# Side-chain substitutions in a minibinder for a DUF177 protein

Our target was the DUF177 domain-containing protein from Rhodoblastus.

Target sequence: MEDHAPPFSRTVAVESVGEAGSNVRFSATPAECERLAQLDELVALRDLTVEAQLTRRGREGLFARGRVTAVVTQTCVVTLDLFETQVDEPFEIAFAPEAEAKAAYERAMAELEAATDKARLLAEQPDPPDPIIDGRIDLGALACEFLALGLDPYPRKPGAAFEGHAEEDEPASPFAALSKMKKD

Starting binder sequence: QNFLRRLLRWMKKQFKKFEEFLKKEKPRNLKKVFKEAKEFFSLAAEYMLEIGKSKLSPEEKKKKFREIFKLFDIFFDYLRRKYKKKR

Predicted complex (target, then binder):
């Protein structure tokens, strides 16, 4: 396992964001899109863009509010035709100094691990902030993460009939599949 | 890296998708739907925590998370079919 440069990286210095805030827009180059398509197992990727309004969060933090958009080409699982879809993922993310972000994350995970009603906690607990690293945030890396979040794991061309286990055949329950994964 | 932080965020997004599913599909027997969803989300959260804390390689963790992602899509289809509103 070797570390590689992030496929799409666009950093912003926290100190560069004044009291009035800042608006930023970054787009991936075609070469960056090609590498990301390979990593995300897409047929093609184009027009990957992150837009954000950055505002101060206290003395050392930021709020980032924006969206990630892209056009992806995938293979339909039903027809095997290629087709394009648009990813459009809004985000609101707090950034905090690394130690604060780590502590908040560890508290959130400890609470989730200890909870008897994890579903309720997931619904109610606010997200912990992301870390600021070396005084900077990386909106390109954020865009890569939100692109992956917006991908359909079973891509289907609009109007395609899905034949898998959606018909009258009653396949194994998703609970059974999860339980089997835990035992392994 | 921050993959566990992103996974927590992904889980919360699936809960929002479930809320939107309820509004759109208006399934029959809401009590049973909530019960199944609570159980599925809790079980998935337990497994994701186990994977995150494991000594598995980053590549193996990524594969196991992808399997869980697919099971959520199957879970929503399962609920839709099982509790489909009749006309």
């Amino acid at each position: 396992m070797e570390d590689h440069a992030p496929p799409f990286s666009r950093t912003v210095a926290v100190e560069s964001v004044g009291e009035a805030g800042s608006n930023v827009r970054f787009s991936a180059t075609p070469a960056e899109c090609e590498r990301l398509a390979q990593l995300d197992e897409l047929v093609a990727l184009r027009d990957l863009t992150v837009e954000a309004q950055l505002t101060r969060r206290g003395r050392e933090g930021l709020f980032a509010r924006g969206r990630v958009t892209a056009v992806v080409t995938q293979t339909c699982v039903v027809t095997l035709d290629l087709f394009e879809t648009q990813v459009d993922e809004p985000f609101e993310i707090a950034f905090a100094p690394e130690a604060e972000a780590k502590a908040a994350y560890e508290r959130a995970m400890a609470e989730l691990e200890a909870a008897t009603d994890k579903a309720r906690l997931l619904a109610e607990q606010p997200d912990p902030p992301d870390p600021i690293i070396d005084g900077r945030i990386d909106l390109g890396a954020l865009a890569c993460e939100f692109l992956a979040l917006g991908l359909d794991p079973y891509p289907r061309k609009p109007g395609a009939a899905f034949e898998g286990h959606a018909e009258e055949d009653e396949p194994a329950s998703p609970f059974a599949a999860l339980s089997k994964m835990k035992k392994d | 890296q921050n993959f566990l932080r992103r996974l927590l965020r992904w889980m919360k997004k699936q809960f929002k998708k479930f809320e939107e599913f309820l509004k759109k599909e208006k399934p029959r027997n809401l009590k049973k739907v909530f019960k199944e969803a609570k159980e599925f989300f809790s079980l998935a959260a337990e497994y994701m925590l186990e994977i995150g804390k494991s000594k598995l390689s980053p590549e193996e963790k990524k594969k196991k998370f992808r399997e869980i992602f697919k099971l959520f899509d199957i879970f929503f289809d399962y609920l839709r079919r099982k509790y489909k509103k009749k006309r």

Nothing here was measured in an experiment: both the structures and the effects on binding were computational predictions.

## 1. L8R

Let's begin in the binder's first helix with L8R, which was predicted to bind far better than the starting design. Leucine had rested against the target's L122. Arginine kept that contact and extended along the target loop from Q125 to D127, hydrogen-bonding to the backbone and side chain of Q125 and forming a salt bridge with D127. Its hydrocarbon stem probably did the leucine's job while its charged tip engaged the polar loop. This design became our baseline.

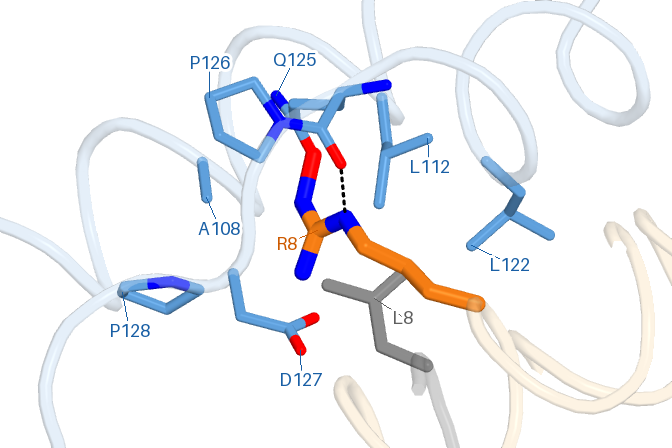
L8R beside target residues L122, Q125, P126 and D127, with the old side chain in gray, the new one in orange and the target's residues in blue. Throughout, dashed lines are the polar contacts of just the one model drawn; the text counts only contacts that most of the models share.

## 2. A45M

With A45M, in the second helix, the design was predicted to bind worse than the baseline. Alanine had sat against the target's K118 and A119. Methionine also reached target L122, but the binder's M11 lost its contact with A119. The longer side chain may have crowded the meeting of these helices, and alanine stayed.

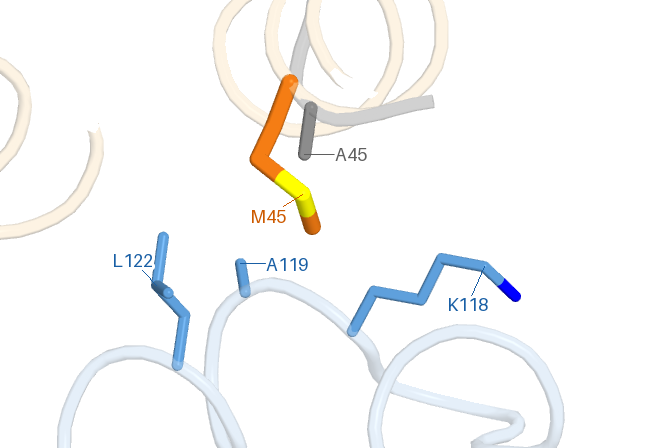
A45M with target residues K118, A119 and L122.

## 3. K62L

In the third helix, K62L was predicted to bind about as well as the baseline. Lysine had made a salt bridge with the target's D40 and a hydrogen bond to the backbone of its L39, whereas leucine found no lasting partner. Those polar contacts apparently contributed little, as often happens when water competes for them. The baseline did not change.

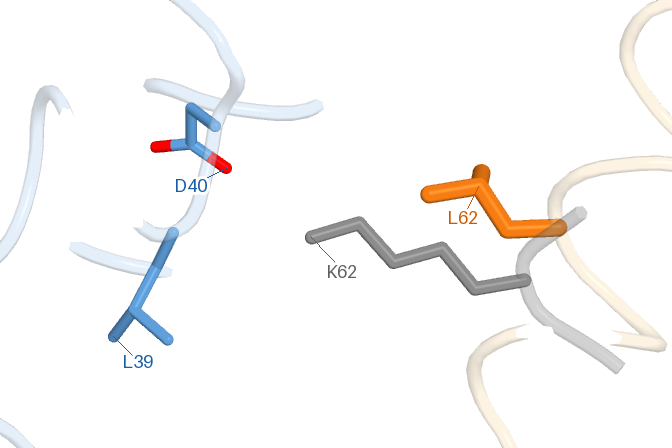
K62L shown with the target's L39 and D40.

## 4. L7Y+M11E

The first-helix pair L7Y+M11E was predicted to bind far worse and was set aside. Tyrosine at position 7 lay against target L122, as leucine had. At position 11, methionine had nestled against the target's A119 and L122, but glutamate only grazed them. Putting a charge against that nonpolar patch seemed the likelier cause, although neither substitution was tested alone.

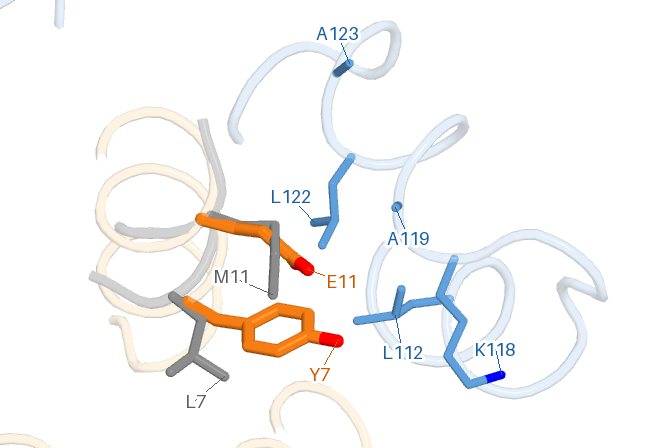
L7Y+M11E with target residues L112, K118, A119, L122 and A123.

## 5. N2Y+R66V

Next came N2Y+R66V, in the binder's opening loop and third helix, and predicted binding hardly moved. Asparagine had touched the target's E145, and arginine had paired with its E41. Neither replacement held a consistent contact, which suggested that both interactions were dispensable in this setting. The baseline still carried L8R alone.

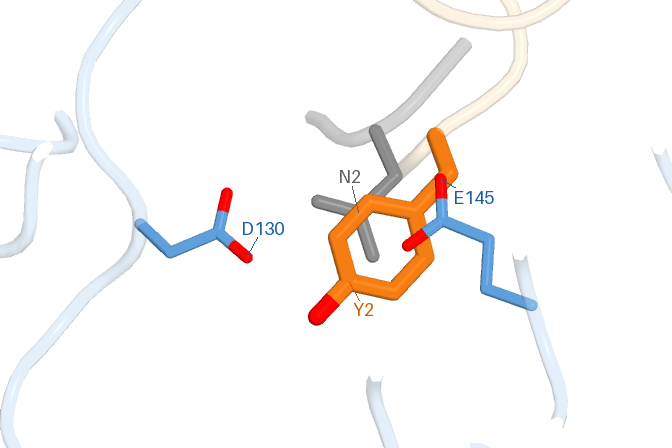
N2Y shown with target residues D130 and E145.

## 6. R9E

Reversing a charge in the first helix, R9E gave a design predicted to bind worse. Arginine had formed a salt bridge with target E89, hydrogen-bonded to the backbone of P90 and leaned on F146. Glutamate touched the target's L149 instead and brought its negative charge close to D127. Repulsion and the loss of arginine's partners could both have contributed, and the substitution was dropped.

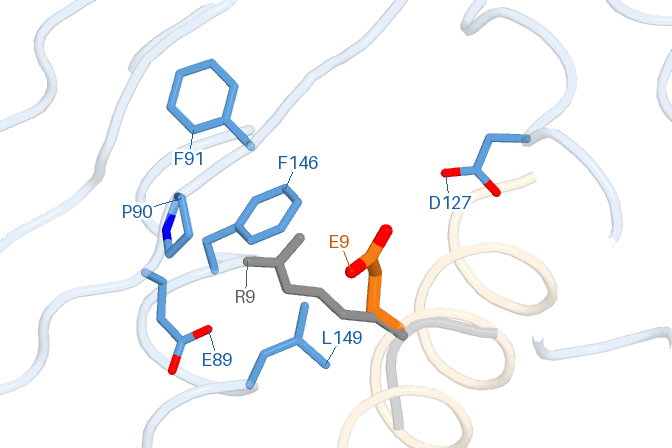
R9E among target residues E89, P90, D127, F146 and L149.

## 7. A45F

Back in the second helix, A45F was predicted to bind worse than the baseline. Where alanine had met both K118 and A119 of the target, phenylalanine met only A119, and the binder's M11 again lost touch with that residue. As with methionine, the simplest reading was a shortage of room. Alanine was retained.

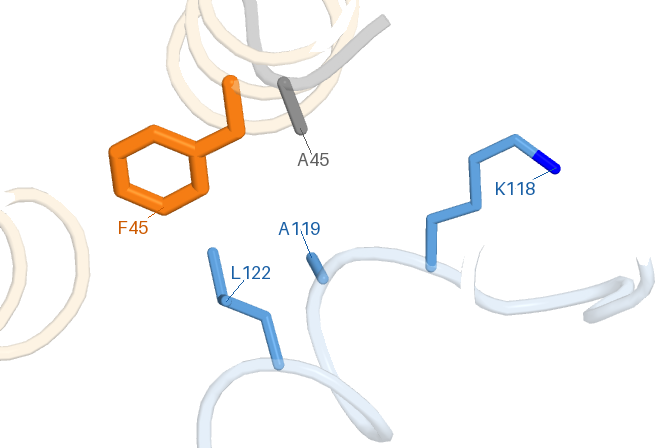
A45F alongside the target's K118, A119 and L122.

## 8. R66K

The third-helix substitution R66K left predicted binding essentially unchanged. Lysine preserved arginine's salt bridge with target E41, although the binder's K62 lost its bridge to target D40. Recall that valine at position 66 had also been tolerated, as part of a pair. This acidic stretch of the target seemed to ask little of the binder, and the baseline stood.

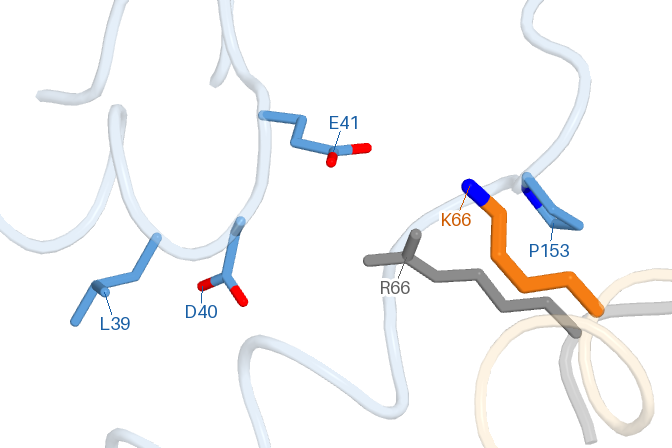
R66K with target residues L39, D40, E41 and P153.

## 9. R6L

R6L, in the first helix, was predicted to bind better. Both arginine and leucine lay against the target's L149, so the partner was the same, but a nonpolar side chain plausibly suited it better than a charged one. Farther away, the binder's I68 gained contact with target L178. The substitution was carried forward, making R6L+L8R the baseline.

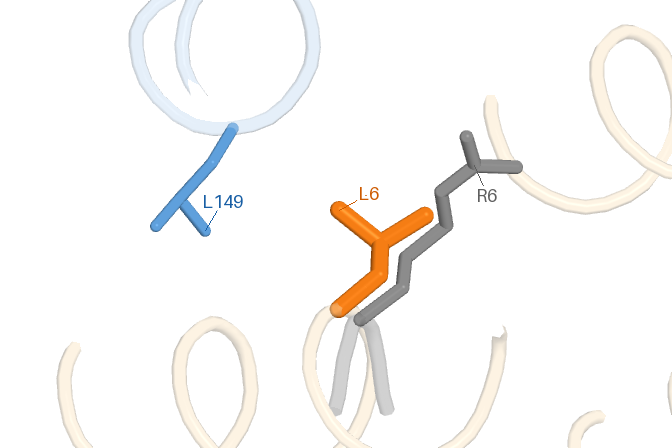
R6L next to target residue L149.

## 10. R81K

Near the end of the third helix, R81K was predicted to bind much like the new baseline. Arginine had rested on the target's P171, and lysine did the same. Either side chain offered a hydrocarbon stem to the proline ring, which may have been all this spot required. The substitution was not kept.

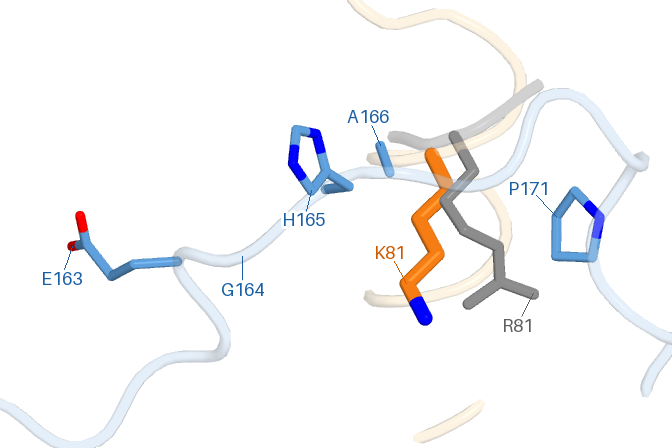
R81K with target residues E163 through A166 and P171.

## 11. K53R

The opposite exchange in the second helix, K53R, made no appreciable difference to predicted binding. Lysine had already contacted target M109 and formed a salt bridge with E113. Arginine reproduced both interactions and added some packing against E113, apparently to little effect. Lysine remained in the baseline.

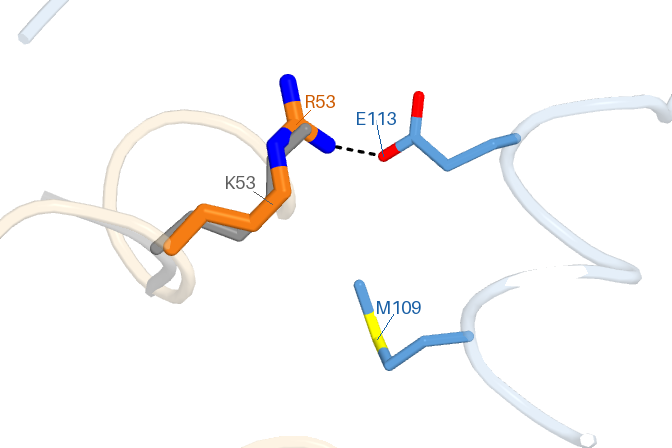
K53R beside the target's M109 and E113.

## 12. K64Y

A design with K64Y, in the third helix, was predicted to bind neither better nor worse. Lysine had only brushed the target's M181, and the aromatic ring did no more. A salt bridge appeared elsewhere, between binder K82 and target E170, while binder E39 lost contact with target F175. The baseline was left as it was.

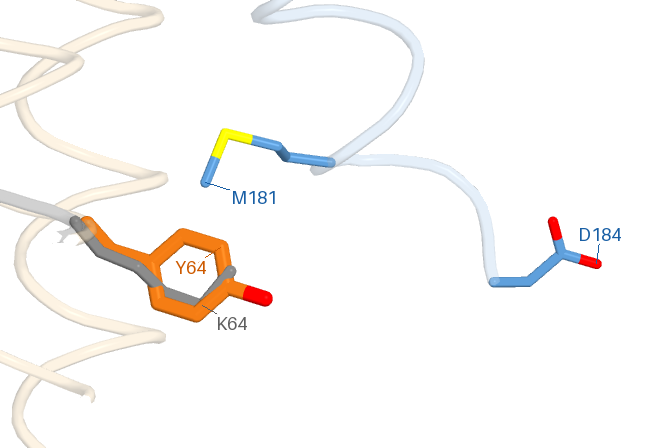
K64Y shown with target residues M181 and D184.

## 13. R9V

Returning to the first helix, we come to R9V, which was predicted to bind far worse. In this baseline, arginine formed its salt bridge with target D127 and lay across F146 and L149. Valine kept only L149. It presumably lacked the reach and charge for the rest, and its branched shape is also less comfortable in a helix. Arginine stayed.

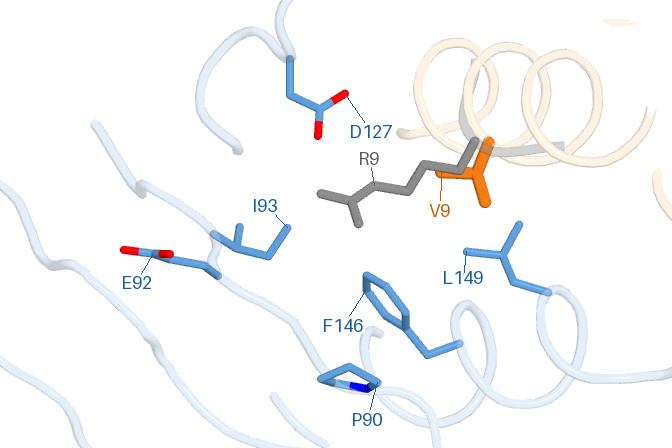
R9V with target residues including D127, F146 and L149.

## 14. F15W

Farther along that helix, F15W was predicted to bind much worse than the baseline. Phenylalanine had fitted against the target's A119, R120 and A123. Tryptophan made no persistent contact, and the binder's M11 also came away from A119 and A123. The larger ring probably could not settle on this small helical patch, even though one aromatic residue had merely replaced another. The design was set aside.

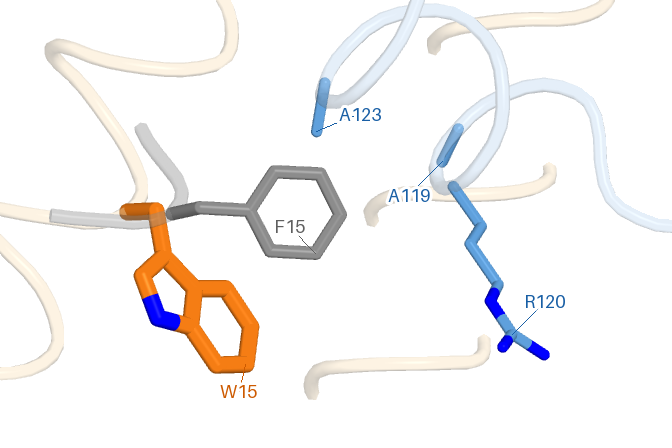
F15W with the target's A119, R120 and A123.

## 15. L7M+Y47K

L7M+Y47K changed the first and second helices together, and the design was predicted to bind better. Methionine at position 7 only skimmed target L122, where leucine had made fuller contact. At position 47, tyrosine had lain against the target's M181 and K182 and hydrogen-bonded to their backbone. Lysine instead ran along target L178 and S179, bonding to the backbone of S179 and M181.

A flexible side chain ending in an amine may have suited those backbone carbonyls. However, first-helix contacts shifted too, with binder R5 gaining packing against target E145, so we cannot credit either substitution alone. Both joined the baseline.

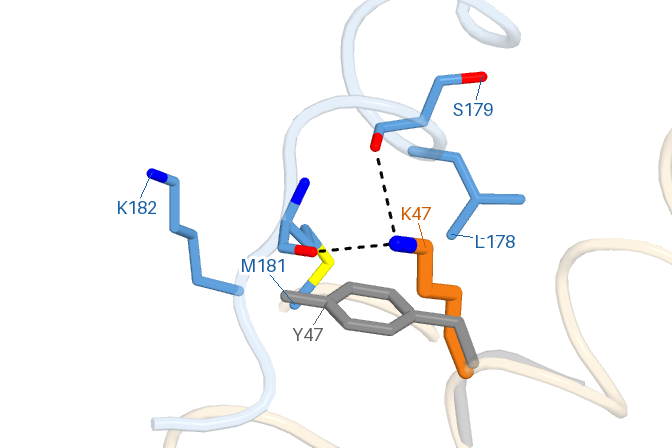
Y47K beside target residues L178, S179, M181 and K182.

## 16. A45I

Against that baseline, the second-helix substitution A45I was predicted to bind worse. Isoleucine kept alanine's contacts with target K118 and A119 and added L122. Meanwhile, the binder's R5 and the backbone of its L6 lost interactions with target E145. Extra bulk may have nudged the binder out of place, a reading consistent with methionine and phenylalanine here. Alanine was kept.

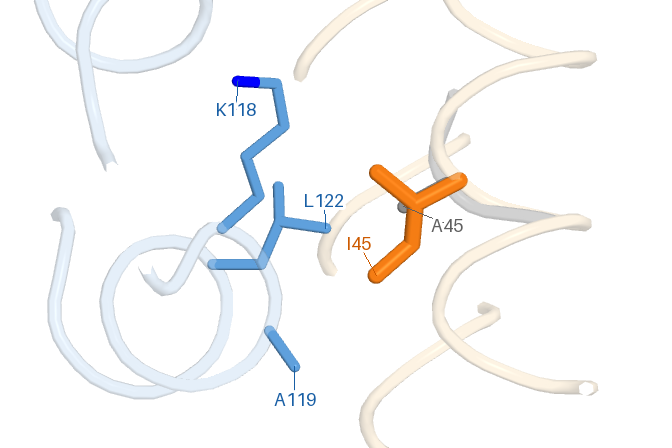
A45I with K118, A119 and L122 of the target.

## 17. R9H

With R9H in the first helix, the binder was predicted to bind worse. Arginine had bridged to target D127, hydrogen-bonded to the backbone of E92 and covered F146 and L149. Histidine retained L149 and offered D127 a hydrogen bond in place of the salt bridge. Shorter and mostly uncharged, it seemed only a partial stand-in, and it was not adopted.

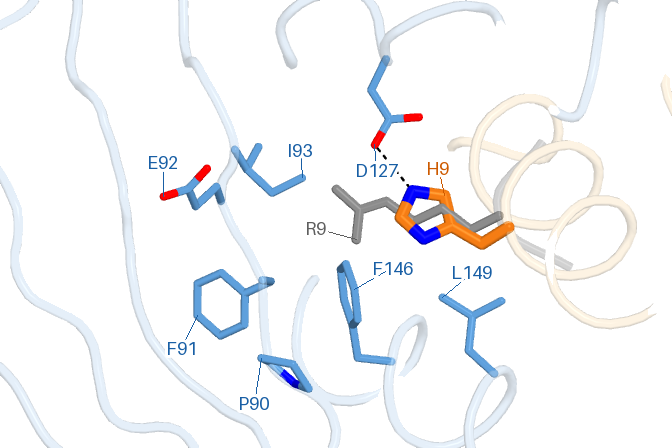
R9H among target residues E92, D127, F146 and L149.

## What the predictions favored

The best design overall carried R6L+L7M+L8R+Y47K and was predicted to bind far better than the start, with a confidently modelled interface.

Final binder sequence: QNFLRLMRRWMKKQFKKFEEFLKKEKPRNLKKVFKEAKEFFSLAAEKMLEIGKSKLSPEEKKKKFREIFKLFDIFFDYLRRKYKKKR

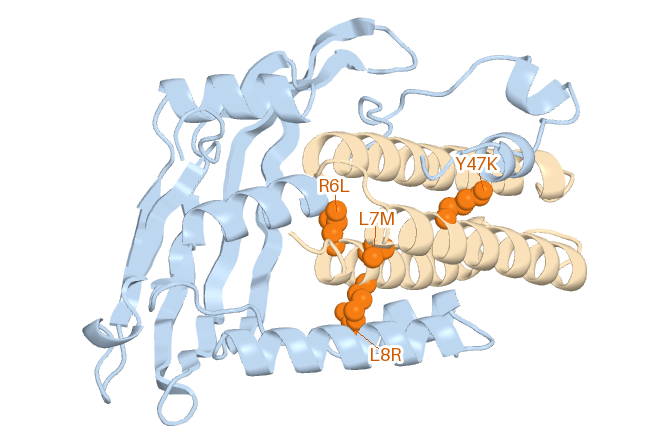
The whole final complex, with the target in pale blue, the binder in pale orange and the side chains that differ from the start as orange spheres.

So what did this target want? The largest predicted effects lay in the binder's first helix. The predictions favored arginine at positions 8 and 9, long enough to cover nonpolar target residues and still deliver a positive charge to the target's D127. Around them, they favored hydrophobic side chains of suitable size: leucine at 6 against target L149, phenylalanine at 15 against A119 and A123, and probably methionine at 11 against A119 and L122.

In the binder's second helix, they favored a small alanine at 45, and lysine at 47 when accompanied by methionine at 7. Binder F40, L43 and L71 gathered around target L178 in the model, though their importance went untested. The substitutions tried at binder positions 2, 53, 62, 64, 66 and 81 made little predicted difference.

Finally, the predictions argued against adding bulk at binder position 45, enlarging the ring at 15, putting a shorter or acidic side chain at 9 and, less certainly, introducing a negative charge at 11.